Shaping an antibody against an SIS domain-containing protein

A tyrosine on a strand near the target's C-terminus takes hydrogen bonds from both chains of our starting antibody Fv. The target is an SIS domain-containing protein from Candidatus Coproplasma, possibly just one domain of it. Every structure and binding effect here comes from computation, not experiment.

Target: MENKSKAESYIGFCLRARKITLGTGAVDCLKRGVCLIIVCSTGSQNCFSLAQKFARRHSCPLMVCHCGLGRAVNKPGCKIAAVTDFQLAKAIVGAADENFELYAGGIN

Starting Fv: VH: QVQLVQSGAEVKKPGASVKVSCKASGYTFGDSAISWVRQAPGQGIEWMGWIFAETGKTNYAQKVQGRVTMTTDRSTSTAYMDLRSLRSDDTAVYYCARGHRVTKSDDEPRPNMLVWGQGTTVTVSS VL: DVVMTQSPLSLPVTLGQPASISCRSSQSVVYGDEYNFLNWFQQRPGQSPRRLIYKASNRDSGVPDRFSGSGSGTDFTLKISRVEAEDVGFYYCMQSLQHPKTFGGGTKVEIK

A model of the two together, with the target as the first chain:
Amino acid sequence: MENKSKAESYIGFCLRARKITLGTGAVDCLKRGVCLIIVCSTGSQNCFSLAQKFARRHSCPLMVCHCGLGRAVNKPGCKIAAVTDFQLAKAIVGAADENFELYAGGIN
Amino acid sequence: QVQLVQSGAEVKKPGASVKVSCKASGYTFGDSAISWVRQAPGQGIEWMGWIFAETGKTNYAQKVQGRVTMTTDRSTSTAYMDLRSLRSDDTAVYYCARGHRVTKSDDEPRPNMLVWGQGTTVTVSS
Amino acid sequence: DVVMTQSPLSLPVTLGQPASISCRSSQSVVYGDEYNFLNWFQQRPGQSPRRLIYKASNRDSGVPDRFSGSGSGTDFTLKISRVEAEDVGFYYCMQSLQHPKTFGGGTKVEIK
Repeated sequence: MENKSKAESYIGFCLRARKITLGTGAVDCLKRGVCLIIVCSTGSQNCFSLAQKFARRHSCPLMVCHCGLGRAVNKPGCKIAAVTDFQLAKAIVGAADENFELYAGGIN
Repeated sequence: QVQLVQSGAEVKKPGASVKVSCKASGYTFGDSAISWVRQAPGQGIEWMGWIFAETGKTNYAQKVQGRVTMTTDRSTSTAYMDLRSLRSDDTAVYYCARGHRVTKSDDEPRPNMLVWGQGTTVTVSS
Repeated sequence: DVVMTQSPLSLPVTLGQPASISCRSSQSVVYGDEYNFLNWFQQRPGQSPRRLIYKASNRDSGVPDRFSGSGSGTDFTLKISRVEAEDVGFYYCMQSLQHPKTFGGGTKVEIK
């Protein structure tokens, strides 16, 4: 079993609490409450551009997952996720590391 | 033990190009971003961009956009930074840096830019 | 871009005495009123930079405990409690909250 970082553990809490939305289509439909966008480093350039658009739309941080986002969220092939709880998003951003890199902290 | 070993010093004329290499050892190449920074003589450090070794995806600082190309060769665990149309103010020491995933459990997160190469001096003069 | 301003630019110190370096950012580098994405690097003469402190106050592994970081928001301090000969060199702050990452201009620490 792989060691889980703090960020992965908090993502697990988001899954159990249903405070995370998975996939570009579902995330695109969110109107409010988005507190963090996470994009997988294996996503296309278009995927990365879309994640930046989502983060700007919601004025929230953007993080890059280098260790396979699909594994972290237990959904193979997932390239984008949105965390919809501020305290959990804050914990994930605070746990930024080499596998979950903060790309941009959002607008102050 | 993770190490990043860079290519040797270069002397170039204005308008030329330089390609700096950064070979990784003791670490799985491609599971983290490789950042490039530079330090002009007597100046601070300037971030130039990063490349994800796994996908080749890049993001460049706006100041060098259009003149820089970052690539990787996974078979040799080597990252490259190619800077074109050199000017005298490109004279600097160029560094590569990356994160390193610890295999043991660790309570504290370890952000990127933990491991740095030894630096490559590039001098641009007429 | 977030501008990082260090002071002093040059800091002559006596061996065994404390040293203090200031770093100010042009905008807040705190997230969630808690996490300060501010890093400190040491560059000894002829060597590459080495990270000392991340997230304002956390020492990297192997960094002596005479180094400490403090501050929040826009104002940060690196302290060396008792300067040793090996501490000579340049010190840089870096913010990693906003893209692109930006460094301060550096502070040269030297022995009187």

HC and LC mark the antibody's heavy and light chain residues, numbered sequentially along each chain; unmarked residues are the target's. Each step is compared with the working design, the best so far.

Q: Briefly, tyrosine in place of LC Leu97, and predicted binding?

A: It improves, and the change stays. Leucine lies against Gly105, their backbones hydrogen bonded. Tyrosine keeps both contacts, adds a hydrogen bond to that backbone and reaches Leu102. A ring with a polar tip seems to suit this mix of hydrocarbon and exposed backbone.

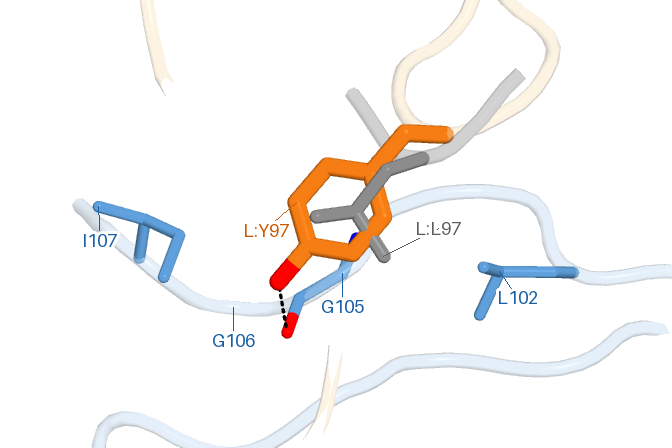
Tyrosine in place of LC Leu97 near Leu102 and Gly105, with the old side chain gray, the new orange and the target blue. Here and below, any dashes link polar atoms that lie close in one sampled model; a bond that most other predictions lack is treated as absent in the text.

Q: Will the target be bound less tightly with aspartate in place of HC Ser32, tyrosine for HC Trp50, alanine for HC Gly99 and histidine for LC Tyr35?

A: Yes, far less tightly, by prediction. HC Tyr50 gains a hydrogen bond to Glu101, but HC Asp32 leaves Glu98, perhaps repelled, and HC Ala99 loses the backbone bond to it. LC His35 misses Lys90, and the pose shifts.

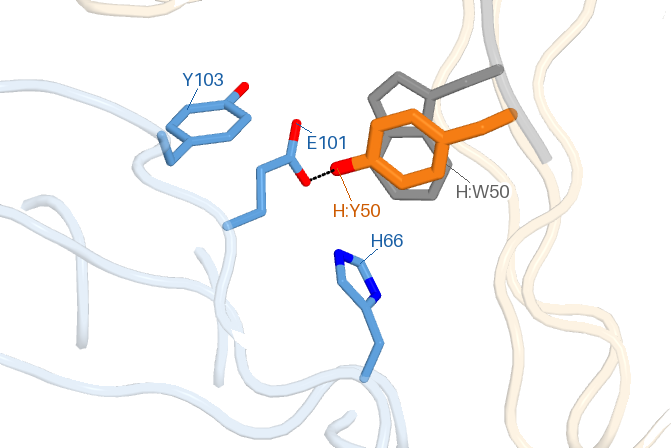
Tyrosine in place of HC Trp50, with His66, Glu101 and Tyr103.

Q: What's your opinion: do lysine in place of HC Thr103, arginine for HC Pro111, phenylalanine for LC Tyr35 and leucine for LC Phe37 push affinity up or down?

A: Sharply down, in the model. LC Phe35 keeps its contacts, but the smaller LC Leu37 loses Val93. HC Lys103 drops a backbone bond to Lys4, HC Arg111 abandons proline's contacts with Asp97 and Glu98, and the antibody shifts. We cannot single out a cause.

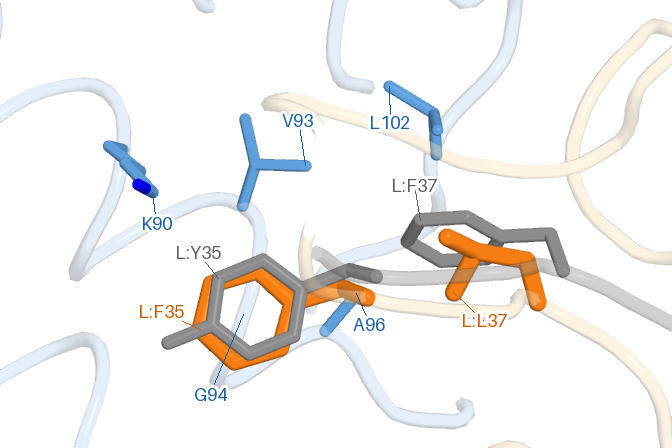
Phenylalanine for LC Tyr35 and leucine for LC Phe37, with Lys90, Val93, Gly94 and Leu102.

Q: Do leucine in place of HC Lys57, glutamate for HC Asp107, serine for LC Gln27 and glutamine for LC Tyr35 reduce affinity?

A: Yes, predicted affinity falls steeply. HC Leu57 adds Gln45 to its contact with Ser41, and HC 107 and LC 27 hardly engage the target either way. LC Gln35 loses the ring's packing against Lys90, a plausible cost, though not isolated here.

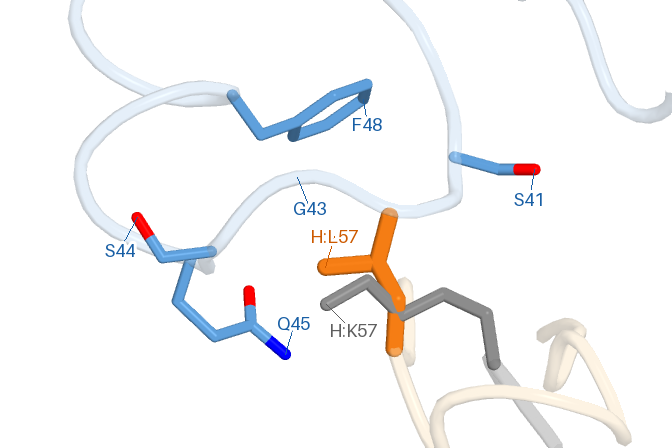
Leucine in place of HC Lys57, with Ser41, Gln45 and Phe48.

Q: Briefly, what does asparagine in place of HC Arg110 do?

A: It impairs modelled binding. Neither residue holds a steady contact, so the effect looks indirect: the flanking prolines let go of Asp97 and Glu98, suggesting a change in loop shape.

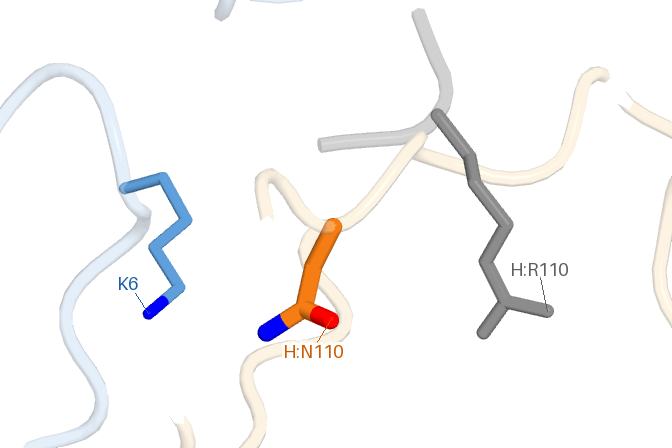
Asparagine in place of HC Arg110 near Lys6, with the old binder laid onto the new pose.

Q: Will the grip loosen with asparagine in place of HC Phe52, methionine for HC Lys57, serine for HC His100 and valine for HC Lys104?

A: No, it is predicted to tighten, and all four changes stay. Where phenylalanine only leans on His66, HC Asn52 hydrogen bonds to its backbone and to Ser41. Flexible HC Met57 extends beyond Ser41 to Gln45 and Phe48. HC Ser100 gains a backbone bond to Glu98, while HC 104 remains peripheral. The credit belongs to the group.

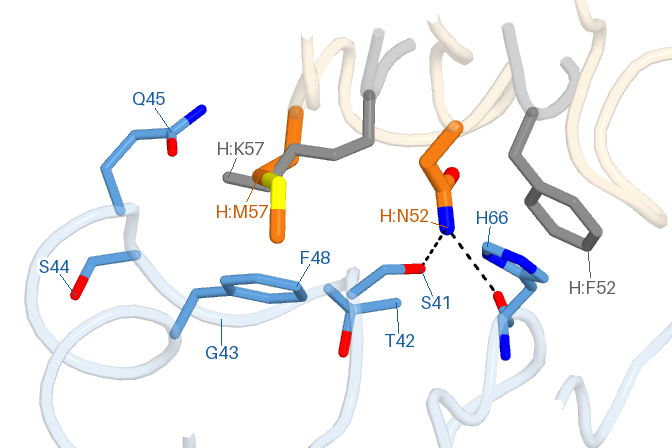
Methionine for HC Lys57 and asparagine for HC Phe52, with Ser41, Gln45, Phe48 and His66.

Q: Which way would you say affinity goes with tyrosine in place of HC Trp50, arginine for HC Gly99, tryptophan for LC Tyr31 and methionine for LC His99?

A: Far down, as computed. LC Trp31 adds Phe86 and Gly105, and HC Arg99 meets Asp97 and Glu98. But HC Tyr50 keeps only His66, surrendering Ser41, Phe48 and Val64, and LC Met99 cannot make histidine's side-chain bond to Tyr103. The new contacts apparently fail to compensate.

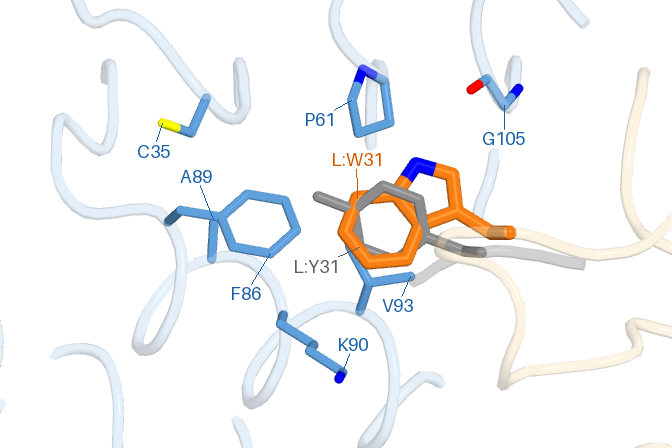
Tryptophan in place of LC Tyr31, with Pro61, Phe86, Lys90, Val93 and Gly105.

Q: Does glutamine in place of LC Tyr97 reduce affinity?

A: Yes, the expected affinity decreases. The backbone pairing with Gly105 survives, but the extra hydrogen bond and the Leu102 packing go. Polarity alone seems a poor substitute for the ring's reach.

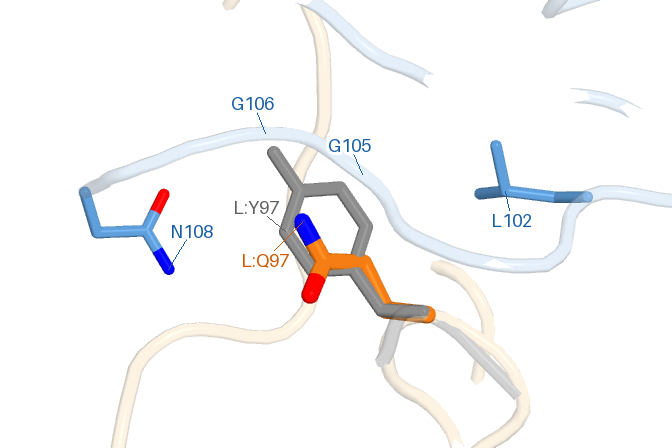
Glutamine in place of LC Tyr97, with Leu102 and Gly105.

Q: Briefly, leucine in place of HC Asn52?

A: It impairs predicted binding. Leucine, similar in size, touches Ser41 and His66 but can hydrogen bond to neither with its side chain. This suggests that the amide matters more than filling the space.

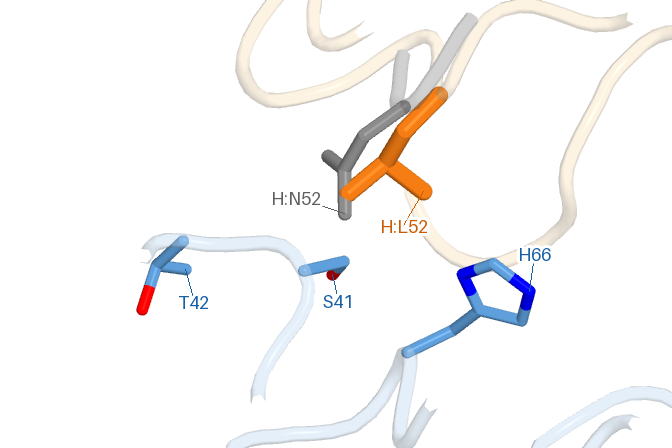
Leucine in place of HC Asn52, with Ser41, Thr42 and His66.

Q: Will the target be held less tightly with glutamine in place of HC Asn59, asparagine for HC Ser100, isoleucine for HC Arg110 and arginine for LC His99?

A: Yes, much less tightly in the model. HC Gln59 still bonds to Tyr103 and reaches Gln45 and Phe48. However, HC 100 and HC 110 lose their backbone bonds to Glu98, and LC Arg99 loses histidine's hydrogen bonds to Tyr103. Any of these may contribute.

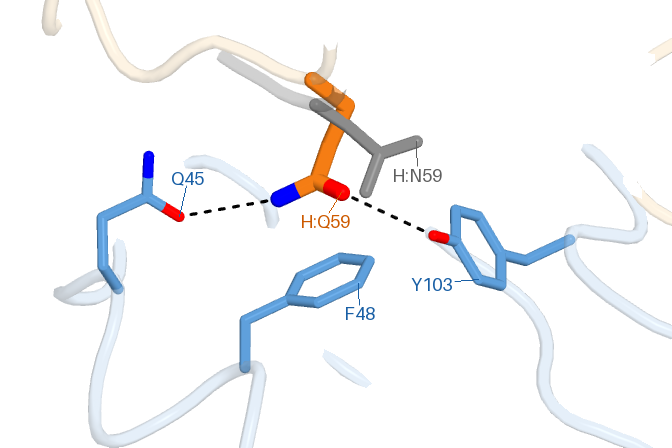
Glutamine in place of HC Asn59, with Gln45, Phe48 and Tyr103.

Q: Your opinion, please: does threonine in place of LC Lys101 push affinity up or down?

A: The prediction goes a long way down. Lysine forms a salt bridge with the target's Glu101; short, neutral threonine makes no lasting contact. Nothing else changes at the interface, so that charge pair very likely explains the loss.

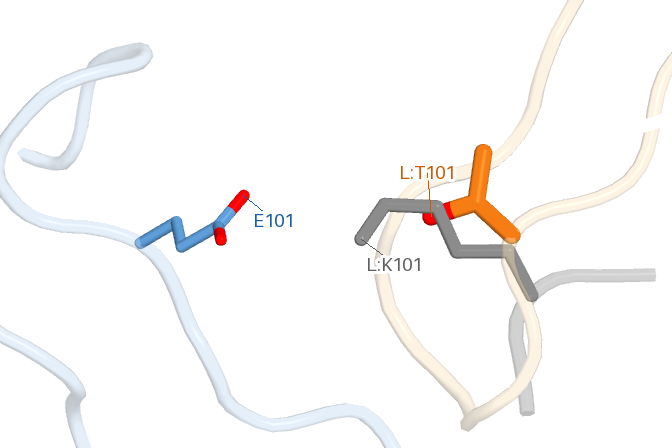
Threonine in place of LC Lys101, with the target's Glu101.

Q: Does lysine in place of HC Ser100 reduce affinity?

A: No, computed affinity seems steady, and we keep serine. Both bond to Glu98 through their backbone, and lysine forms no salt bridge despite the nearby acid.

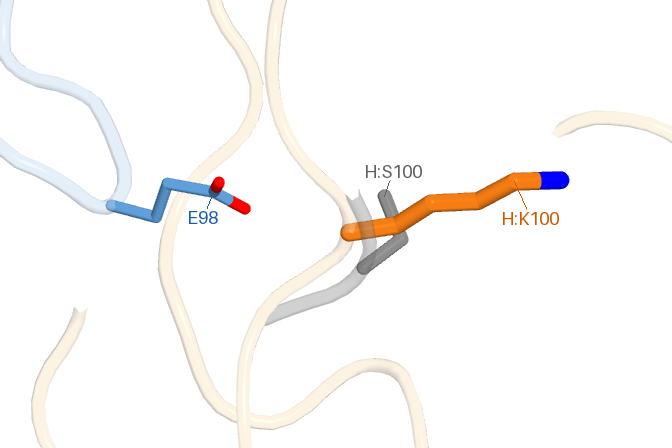
Lysine in place of HC Ser100, with Glu98.

Q: Briefly, asparagine in place of HC Gly99, and binding?

A: It weakens, by prediction. Asparagine rests against Glu98, which glycine only grazes, while HC Pro109 loses Lys6. The contacts explain little; perhaps the loop needs glycine's small size or backbone freedom.

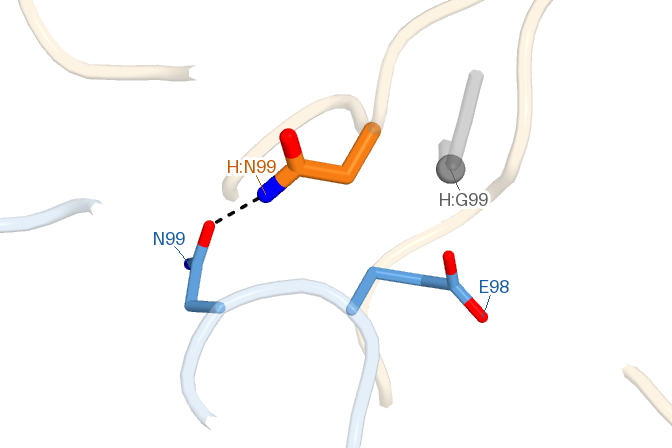
Asparagine in place of HC Gly99, with the target's Glu98 and Asn99.

Q: Will the target be bound less tightly with asparagine in place of HC Thr55?

A: No, about equally tightly as modelled, and threonine stays. Both rest on Thr42, and asparagine trades a bond to the backbone of Ser41 for bonds to those of Thr42 and Gly43. This loop seems to accept either small polar partner.

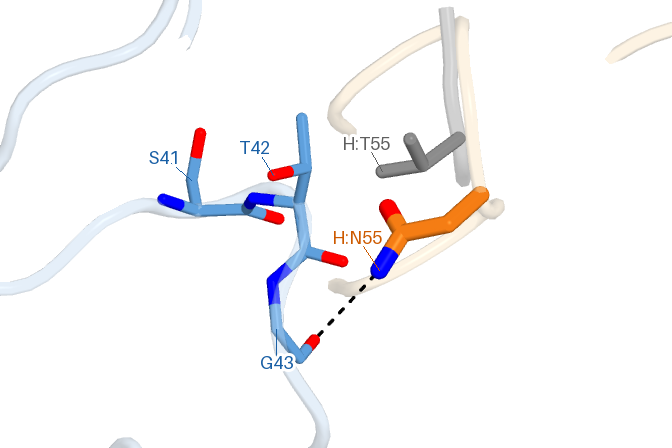
Asparagine in place of HC Thr55, with Ser41, Thr42 and Gly43.

Q: Would you expect affinity to rise or fall with histidine in place of HC Ser32, glutamine for HC Thr58, leucine for HC Val104 and lysine for HC Pro111?

A: It is predicted to fall heavily. HC Leu104 finds Cys67, but HC Gln58 loses threonine's side-chain bond to Gln45; HC 32 and HC 111 make little contact before or after. The pose moves and HC Trp50 loses Ser41 and Val64, so the damage may be partly indirect.

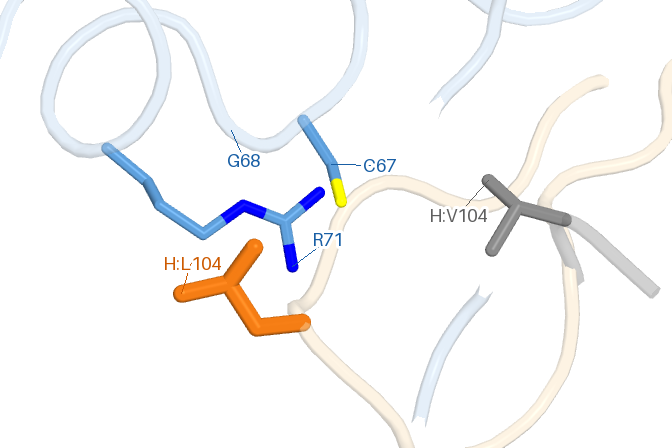
Leucine in place of HC Val104 near Cys67, with the old binder laid onto the new pose.

Q: Do asparagine in place of HC Thr55, isoleucine for HC Val104, arginine for LC Lys55 and tryptophan for LC Tyr97 reduce affinity?

A: Yes, modelled affinity decreases. HC Asn55 is neutral on its own, and HC 104 is marginal. LC Arg55 loses lysine's bonds to the backbone of Gly94 and Ala96, while LC Trp97 keeps the packing but lacks tyrosine's extra bond to Gly105. Similar chemistry need not give the same geometry.

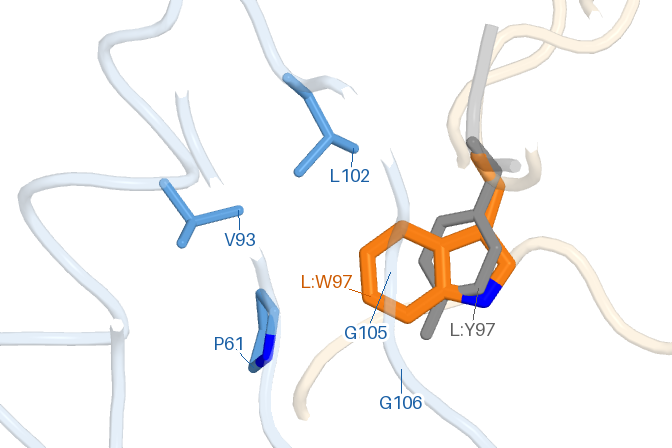
Tryptophan in place of LC Tyr97, with Leu102 and Gly105.

Q: Briefly, methionine in place of HC Arg110, phenylalanine for LC Tyr31, leucine for LC Gly32 and leucine for LC Tyr35?

A: Together they impair predicted binding. LC Leu32 packs against Phe86 and Lys90 but loses the backbone bond to the latter. LC Phe31 leaves Lys90, LC Leu35 merely brushes it, and HC Met110 drops the backbone bond to Glu98. A looser hold on Lys90 is one likely contributor.

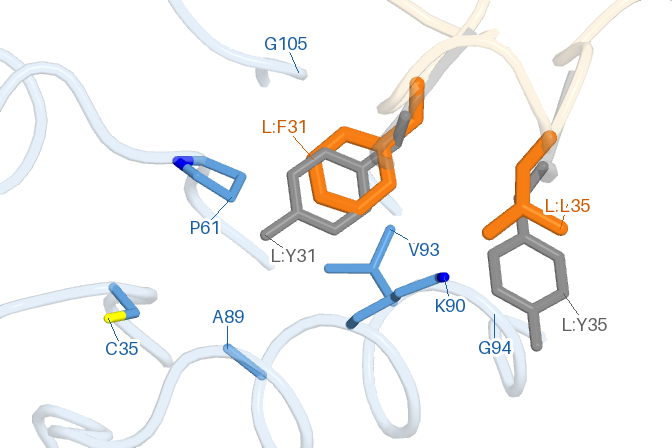
Phenylalanine for LC Tyr31 and leucine for LC Tyr35, with Pro61, Lys90, Val93 and Gly94.

The best design overall carries LC Tyr97 with HC Asn52, HC Met57, HC Ser100 and HC Val104. It is predicted to bind far better than the start, with a confidently modelled interface.

Final Fv: VH: QVQLVQSGAEVKKPGASVKVSCKASGYTFGDSAISWVRQAPGQGIEWMGWINAETGMTNYAQKVQGRVTMTTDRSTSTAYMDLRSLRSDDTAVYYCARGSRVTVSDDEPRPNMLVWGQGTTVTVSS VL: DVVMTQSPLSLPVTLGQPASISCRSSQSVVYGDEYNFLNWFQQRPGQSPRRLIYKASNRDSGVPDRFSGSGSGTDFTLKISRVEAEDVGFYYCMQSYQHPKTFGGGTKVEIK

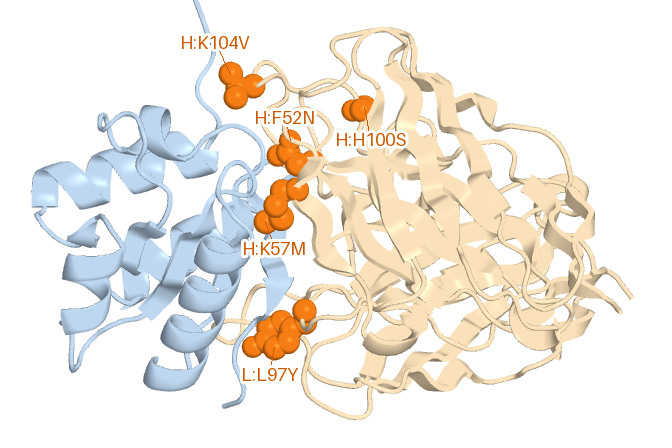
The final complex, with the target pale blue, the binder pale orange and side chains that differ from the start as orange spheres.

What, then, does this target want? Single changes give the firmest evidence: the predictions favor lysine at LC 101 opposite Glu101, tyrosine at LC 97 spanning Leu102 and Gly105, and a hydrogen-bonding amide at HC 52 between Ser41 and His66. They also favor keeping HC Gly99 and HC Arg110, perhaps for loop shape. HC 55 tolerates asparagine, and HC 100 lysine.

Grouped changes point, less certainly, to tyrosines at LC 31 and LC 35 around Lys90, LC Phe37 against Val93, LC Lys55 on the backbone of Gly94 and Ala96, LC His99 on Tyr103, and HC Trp50 and HC Met57 beside Phe48. Above all, the predictions argue against breaking the Glu101 salt bridge, and against giving up established hydrogen bonds or aromatic packing for extra contact elsewhere.